Interviewer: What is the target?

Designer: An HTH LytTR-type domain-containing protein from Ligilactobacillus equi, possibly just one domain of it. The binder is a 79-residue minibinder.

Interviewer: The target reads: MKKVSIQIDQELTEDEILVRINDAKLDFDALQKVIKKELQRQTKGQKLRFLQGERQIFPKISEIIFFQTQEGKVHAHSTTEEAEVNLKLYELEEILPENFLRISKSGIVNVDKIYALSRSLTGNLLEFRHSQKSIYVSRRYLRMLEELMEKRF

The starting binder reads: NIEDREPIGRLIRTIPLPDDRILTIRIILYADGDNVVLKITIVILGPNSIVKVTLFLTFPKDVRVEILPDGTIEIEVDN

Backbone model:
């Protein structure tokens, strides 16, 4: 039995990830070269920016209630604020923590912020505590969302 | 490409870090003949920053993988 361990150094700066591979009888030098090359390529790194016209704001990710495509641009929403985001929804899916879920072609929701789900003839609507903002869930995503909400509530 | 195939497994773990950063590790497993390809995506997301690394690692089909609570990725292969 061969075992490889990859340990992420949590003391790294935002521009560095140290990957350690230990106690493997595999070709360690080849694996290390592949990992180092990929780290160099990725850390030239795209930044996540939240823009309000010429302003850049720095919201806590946990306070975002949803992302939504609006007129071809992605917007992040909190209960009281809105900002344009410099990433597409599919790019956001790759970087957001697991509490953010795609709920339509045009939306990603923070499941930790959902207050209510209402089903009606006009659609499946999500509401958020202390906000008049709402977002629709497509039928394709509804079952997965309901299962996730049951585990969290 | 390998990513167009149906995954045979998925793992995810999210670990909060100091200074409002979040570490997310995603691992997707794909069958590739007698092998398994692991797509490992490691993201540290901060208030105004992203660090994202994607690794593609190939192992024999009897590979087992897990993500430990501290973010260590352990991969085991039978000899």
């Amino acid at each position: 039995m061969k075992k490889v361990s990859i340990q992420i150094d949590q003391e790294l700066t935002e521009d560095e990830i140290l990957v350690r591979i230990n106690d493997a009888k595999l070709d360690f030098d080849a694996l290390q070269k592949v990992i180092k090359k990929e780290l160099q390529r990725q850390t030239k790194g795209q930044k996540l920016r939240f823009l309000q016209g010429e302003r850049q704001i720095f919201p806590k990710i946990s306070e975002i209630i949803f992302f939504q495509t609006q007129e071809g641009k992605v917007h992040a929403h909190s209960t009281t604020e809105e900002a344009e985001v410099n990433l597409k929804l599919y790019e956001l899916e790759e970087i957001l923590p697991e509490n953010f879920l795609r709920i339509s072609k045009s939306g990603i929701v923070n499941v930790d912020k959902i207050y209510a789900l209402s089903r009606s003839l006009t659609g499946n609507l999500l509401e958020f505590r202390h906000s008049q903002k709402s977002i629709y869930v497509s039928r394709r995503y509804l079952r997965m969302l309901e299962e996730l909400m049951e585990k969290r509530f | 490409n390998i990513e167009d195939r149906e995954p045979i497994g998925r793992l995810i773990r999210t670990i909060p870090l100091p200074d409002d950063r979040i570490l997310t590790i995603r691992i997707i497993l794909y069958a590739d003949g007698d092998n398994v390809v692991l797509k490992i995506t490691i993201v540290i997301l901060g208030p105004n920053s992203i660090v994202k690394v994607t690794l593609f690692l190939t192992f024999p089909k009897d590979v087992r993988v897990e993500i430990l609570p501290d973010g260590t990725i352990e991969i085991e292969v039978d000899n």

Where is the site?

Designer: It takes in the target's N-terminal strand and the following loops, a helical face around Leu39, and the stretches from Gln46 to Ser62 and Glu93 to Glu98. Every structure and binding change here is a computed prediction, with nothing measured. Each mutant is compared with the template, the best design so far.

Interviewer: The binder's Ile50 rests against the target's Lys47, Leu48 and Ile95. Is I50H predicted to make it stickier?

Designer: No, about equally sticky, so the template stays. Histidine keeps Lys47 and Ile95, loses Leu48 and hydrogen-bonds to the target's Gln46 backbone. The new bond may offset the lost packing.

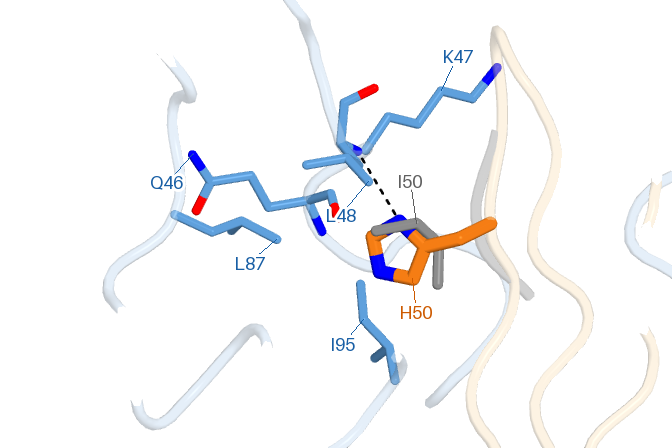
I50H beside Gln46, Lys47, Leu48 and Ile95, with the old side chain gray, the new one orange and target residues blue. Here and below, any dashes link polar atoms that lie close in one sampled model; the description keeps to bonds found in a majority of the models.

Interviewer: Binder Leu45 sits against the target's Ile61, Ile95 and Leu96. Is the prediction for L45M better, worse or a tie?

Designer: A tie. Methionine keeps both isoleucines but loses Leu96, while binder Lys39 gains a salt bridge to target Glu94. This greasy patch seems to accept either hydrophobic side chain. Leucine stays.

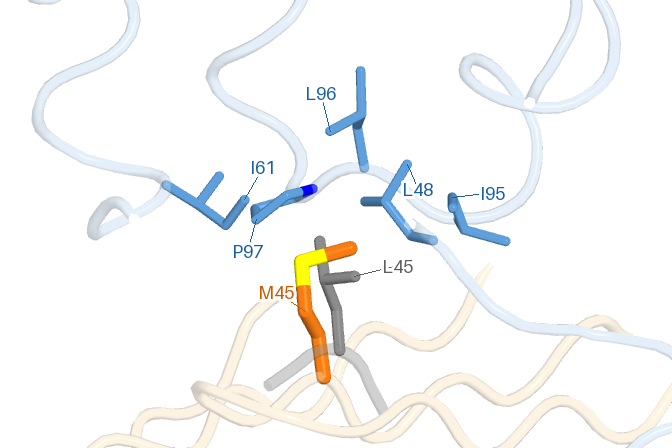
L45M among the target's Ile61, Ile95 and Leu96.

Interviewer: Binder Ile12 leans on target Glu98. Does I12V impair predicted binding?

Designer: No, binding is left intact, though the swap isn't kept. Valine still reaches Glu98, so isoleucine's extra carbon appears dispensable.

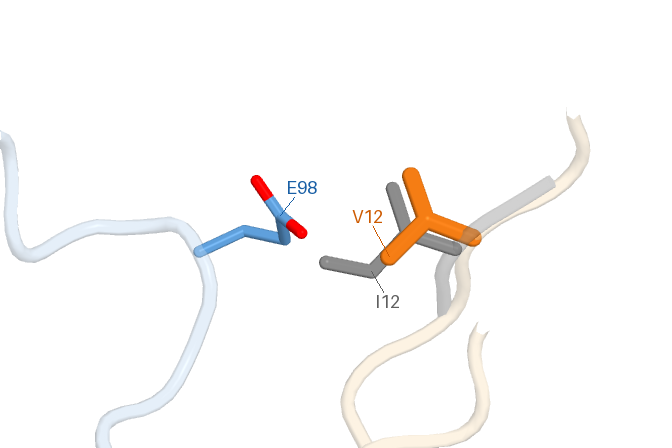
I12V next to the target's Glu98.

Interviewer: Binder Ile15 only grazes target Gln10. Does I15V leave modelled binding intact?

Designer: Yes, essentially untouched. Valine is just as distant, so there is probably little to gain or lose. The template is unchanged.

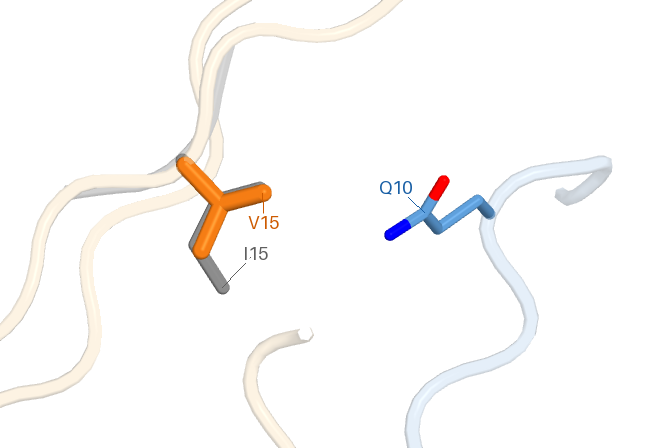
I15V near the target's Gln10.

Interviewer: Binder Thr14 lies against target Pro97 and Glu98, hydrogen-bonding to Glu98 through both its backbone and its side chain. How does T14S affect the computed favourability of binding?

Designer: It goes up, and this mutant becomes the template. Serine keeps the packing and the backbone bond, and its hydroxyl now bonds to Glu98's backbone. Shedding the methyl may let that hydroxyl settle better in a tight spot.

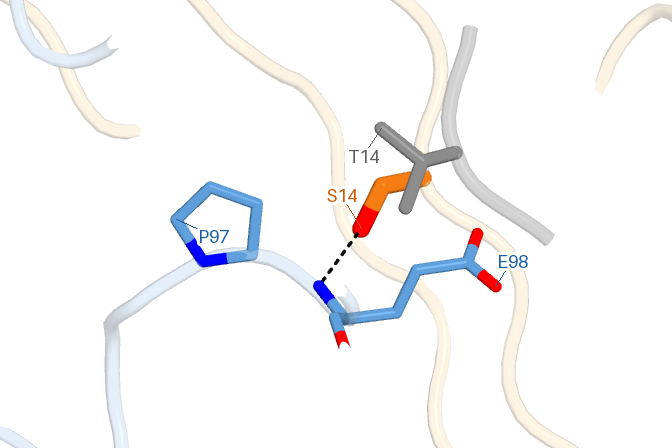
T14S against the target's Pro97 and Glu98.

Interviewer: With Ser14 now holding those contacts, is S14W predicted to outperform the template?

Designer: No, it underperforms badly, and no reliable complex emerges. There are no new contacts to read, but tryptophan lacks the hydroxyl and is probably too bulky here. Serine stays.

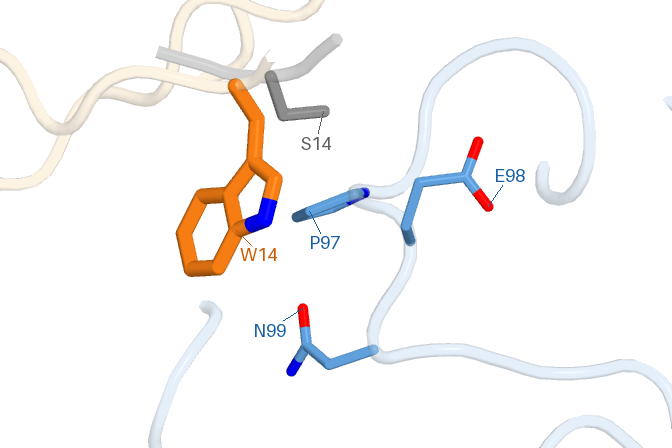
S14W with the target's Pro97, Glu98 and Asn99.

Interviewer: Asn48, in a binder loop, hydrogen-bonds to target Gln56 and touches Phe58. Should we expect N48G to be stickier?

Designer: Yes, stickier in the prediction, and it becomes the template. Glycine only brushes the target's Leu48 and Phe58, so the contacts don't explain the gain. Perhaps the loop turns more easily, since glycine allows backbone angles that other residues resist.

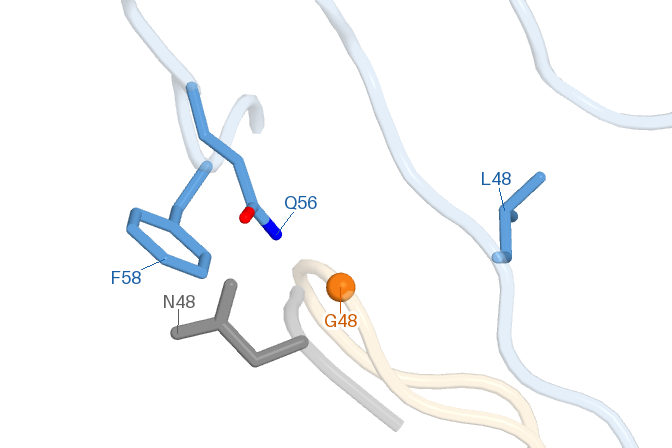
N48G near the target's Leu48, Gln56 and Phe58.

Interviewer: Binder Ile50 now touches target Gln46, Leu48 and Ile95, and binder Lys52 forms a salt bridge with target Glu94. How would you tag the prediction for I50H with K52E: better, worse or tie?

Designer: Better, and both swaps join the template. His50 lies against target Lys47 and Leu48 and hydrogen-bonds to the Leu48 backbone. Glu52 gives up the salt bridge and hardly reaches target Gln42 and Ile95. Nearby, binder Leu45 trades Ile61 for Leu48, and binder Pro47 picks up Lys60, suggesting that the region resettles. I50H alone tied on an earlier template and K52E has no solo mutant, so neither can take the credit.

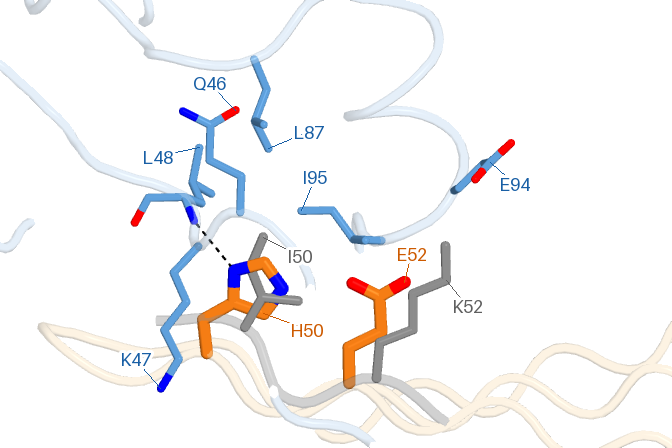
I50H and K52E with the target's Lys47, Leu48, Glu94 and Ile95.

Interviewer: Binder Thr24 rests on target Pro97. Is T24F expected to impair binding?

Designer: Yes, predicted binding is severely impaired, with no dependable docking. Aromatic rings often stack well on proline, but there may be no room for one here. Threonine stays.

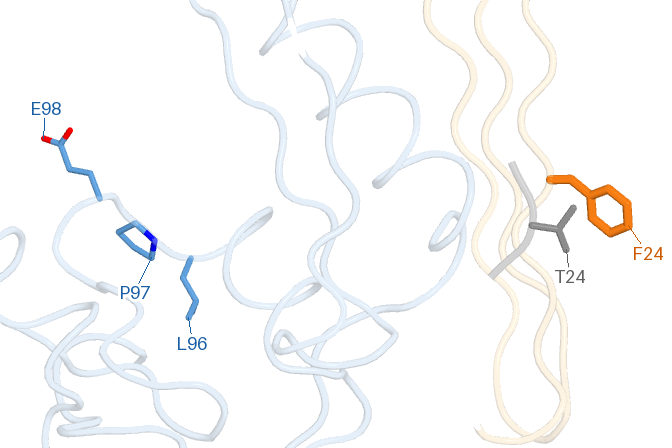
T24F by the target's Leu96, Pro97 and Glu98.

Interviewer: Binder Arg26 touches target Glu94 and hydrogen-bonds to the backbones of Glu93, Glu94 and Leu96. Does R26M leave computed binding intact?

Designer: No, it impairs it greatly, and the binder can't be placed with confidence. Arginine appears to cap the carbonyls exposed at the end of a target helix. Methionine is long too, but its side chain donates no hydrogen bonds. Arginine stays.

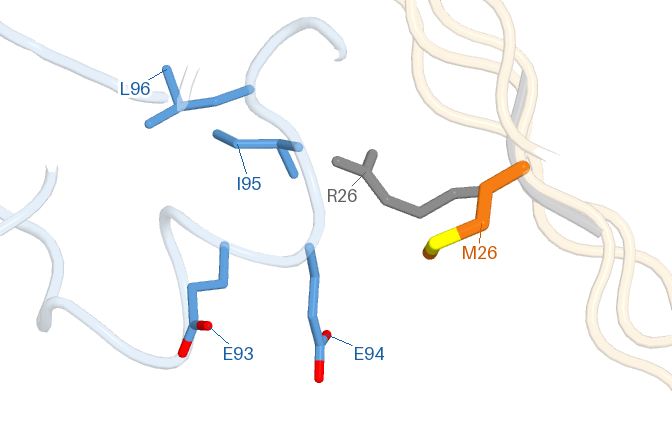
R26M laid onto the template's pose, beside the target's Glu93, Glu94 and Leu96.

Interviewer: Binder Ile44 contacts target Asp15. What does I44Y do to the predicted favourability of binding?

Designer: It goes down sharply, so the swap is dropped. Tyrosine loses Asp15 and only skims target Gln10. Farther off, binder Pro47 leaves Lys60, Thr72 leaves Gln7, and His50 shifts from Leu48 to Ile95. The large ring may nudge the whole sheet out of position.

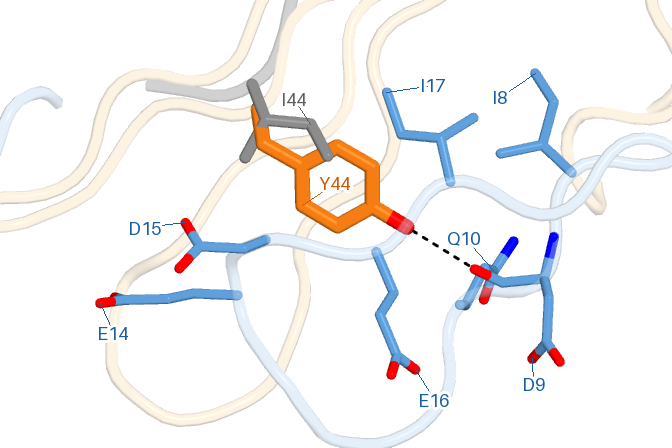
I44Y near the target's Ile8, Gln10, Asp15 and Ile17.

Interviewer: Back at binder Ser14, which sits on target Pro97 and bonds to Glu98, does S14N outperform the template in the prediction?

Designer: No, it falls far short, without a trustworthy bound structure, and serine stays. Asparagine can hydrogen-bond, so polarity alone seems insufficient. Taken with threonine and tryptophan, this suggests a spot suited to a small hydroxyl side chain.

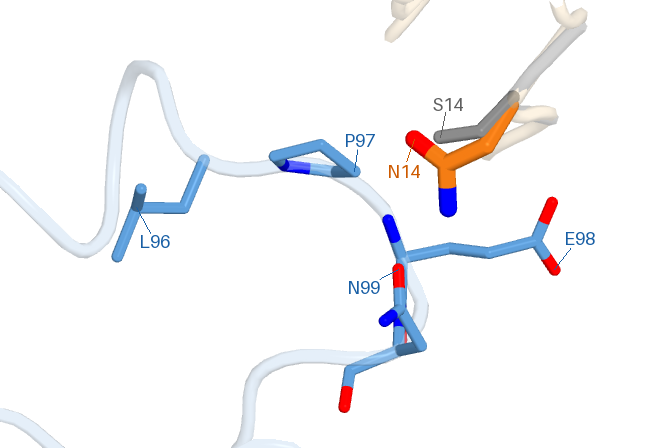
S14N laid onto the template's pose, with the target's Pro97, Glu98 and Asn99.

Interviewer: Binder Ile22 touches target Ile61 and Pro97, while binder Ile75 pairs backbone to backbone with target Val4. Are I22V and I75Y together predicted to make it stickier?

Designer: No, less sticky, and neither is kept. Val22 holds Pro97 but loses Ile61. Tyr75 keeps the pairing and adds side-chain contact with Val4. Elsewhere, binder Leu55 loses target Glu38 and binder Ile44 gains target Ile17. Lost packing at Ile61 could matter, but the swaps can't be judged separately.

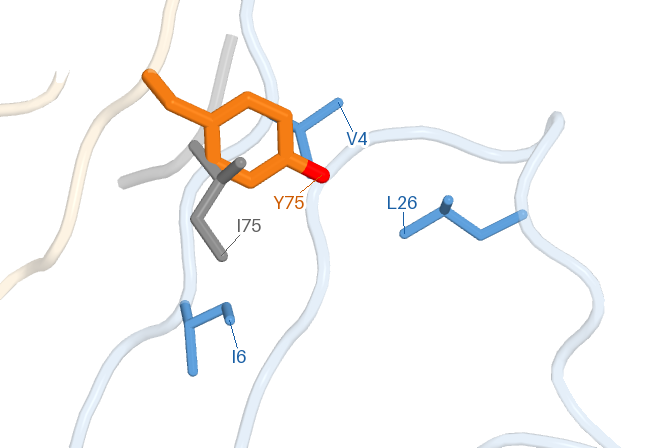
I75Y beside the target's Val4, Ile6 and Leu26.

Interviewer: Return to binder Arg26 and its bonds to the target backbone at Glu93, Glu94 and Leu96. Is R26E modelled as better, worse or a tie?

Designer: Worse by a wide margin, with no credible docking, so arginine stays. Like methionine, glutamate can't donate to those carbonyls, and its negative charge is probably unwelcome beside the target's glutamates.

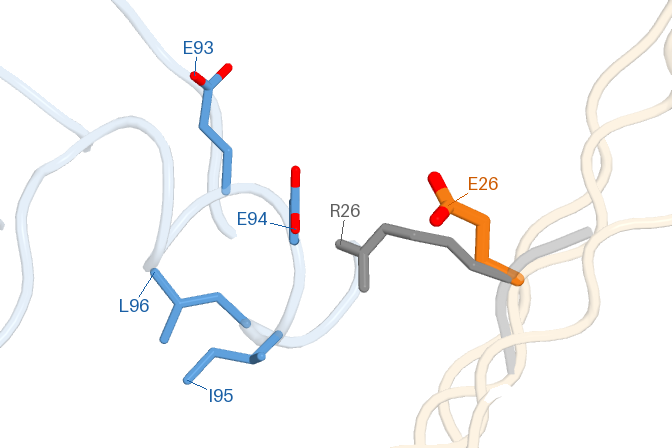
R26E laid onto the template's pose, facing the target's Glu93, Glu94 and Leu96.

Interviewer: Binder Leu23 nestles against target Ile8. Does L23D impair modelled binding?

Designer: Yes, heavily, and it is discarded. Aspartate scarcely reaches Ile8, although binder Ile44 now does. A short, charged side chain likely covers that hydrophobic residue poorly and is costly to shield from water.

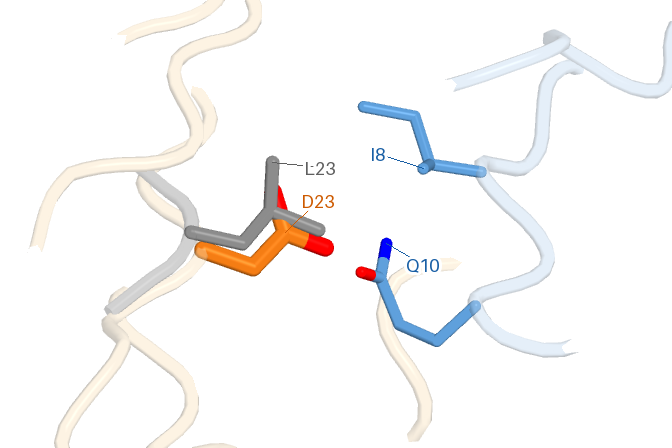
L23D near the target's Ile8 and Gln10.

Interviewer: Binder Val51 touches target Asp15. Is V51W expected to leave binding intact?

Designer: Yes, the prediction hardly moves, and valine stays. Tryptophan spreads over target Glu14, Asp15 and Ile17, hydrogen-bonding to Asp15 and the Glu14 backbone. Meanwhile binder Val53 loses Ile17, so the ring may partly replace a neighbour's contribution.

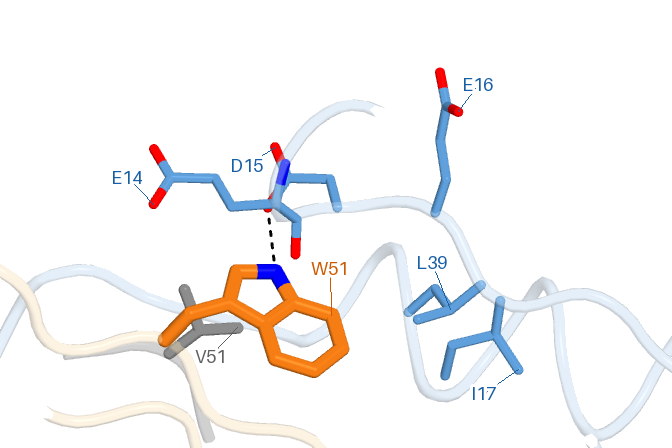
V51W alongside the target's Glu14, Asp15 and Ile17.

Interviewer: Binder Ile42 meets target Ile8 and Ile17. How does the computed favourability of binding respond to I42V?

Designer: It is essentially unaffected, so the template stands. Valine keeps Ile8 but loses Ile17, and binder Thr72 slips off target Gln7. Those lost contacts apparently contribute little.

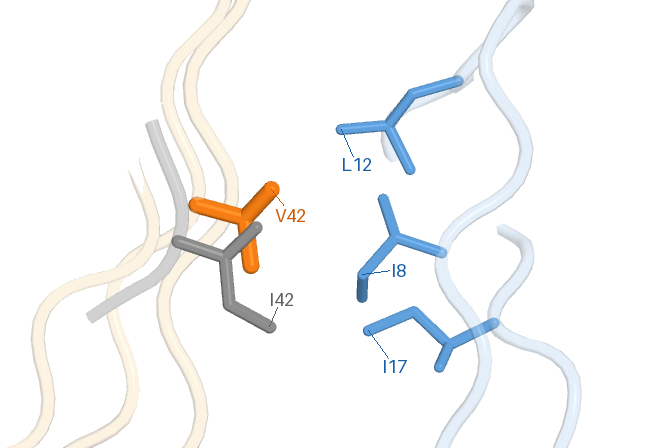
I42V with the target's Ile8, Leu12 and Ile17.

Interviewer: Which design is best overall?

Designer: The one carrying T14S, N48G, I50H and K52E. It is predicted to bind far better than the start, with a confidently modelled interface.

Its sequence is: NIEDREPIGRLIRSIPLPDDRILTIRIILYADGDNVVLKITIVILGPGSHVEVTLFLTFPKDVRVEILPDGTIEIEVDN

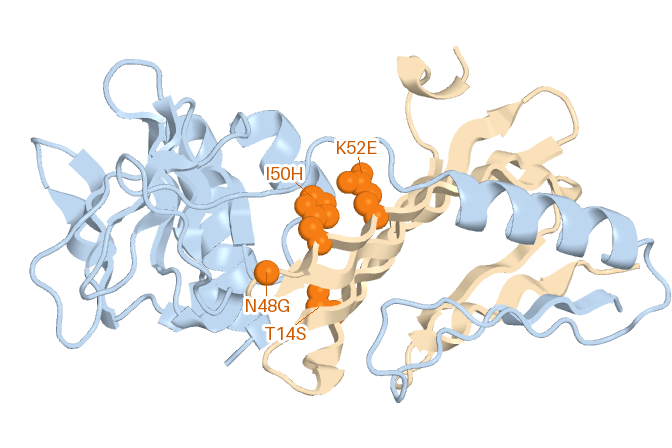
The whole final complex, with the target pale blue, the binder pale orange and side chains that differ from the start as orange spheres.

Interviewer: So what does this target want from a binder?

Designer: The predictions favor a close fit around the target's Glu93 to Glu98. That means arginine at binder position 26 to bond with the backbone, a small hydroxyl at 14, preferably serine, and a compact residue such as threonine at 24.

They also favor hydrophobic cover, with binder Leu23 on target Ile8 and leucine or methionine at binder position 45 against target Ile95. Glycine suits the binder loop at 48, and His50 with Glu52 is favored as a pair. Binder Ile73, Ile75 and Val77 pair with the target's N-terminal strand through their backbones, an arrangement present from the start whose contribution no mutant isolates.

The changes to avoid, by these predictions, are aromatic bulk at binder positions 14, 24 and 44, asparagine at 14, aspartate at 23, methionine or glutamate at 26, and I22V combined with I75Y. Valine at 12, 15 or 42 and tryptophan at 51 are tolerated without predicted gain, so extra contacts alone don't promise a better design.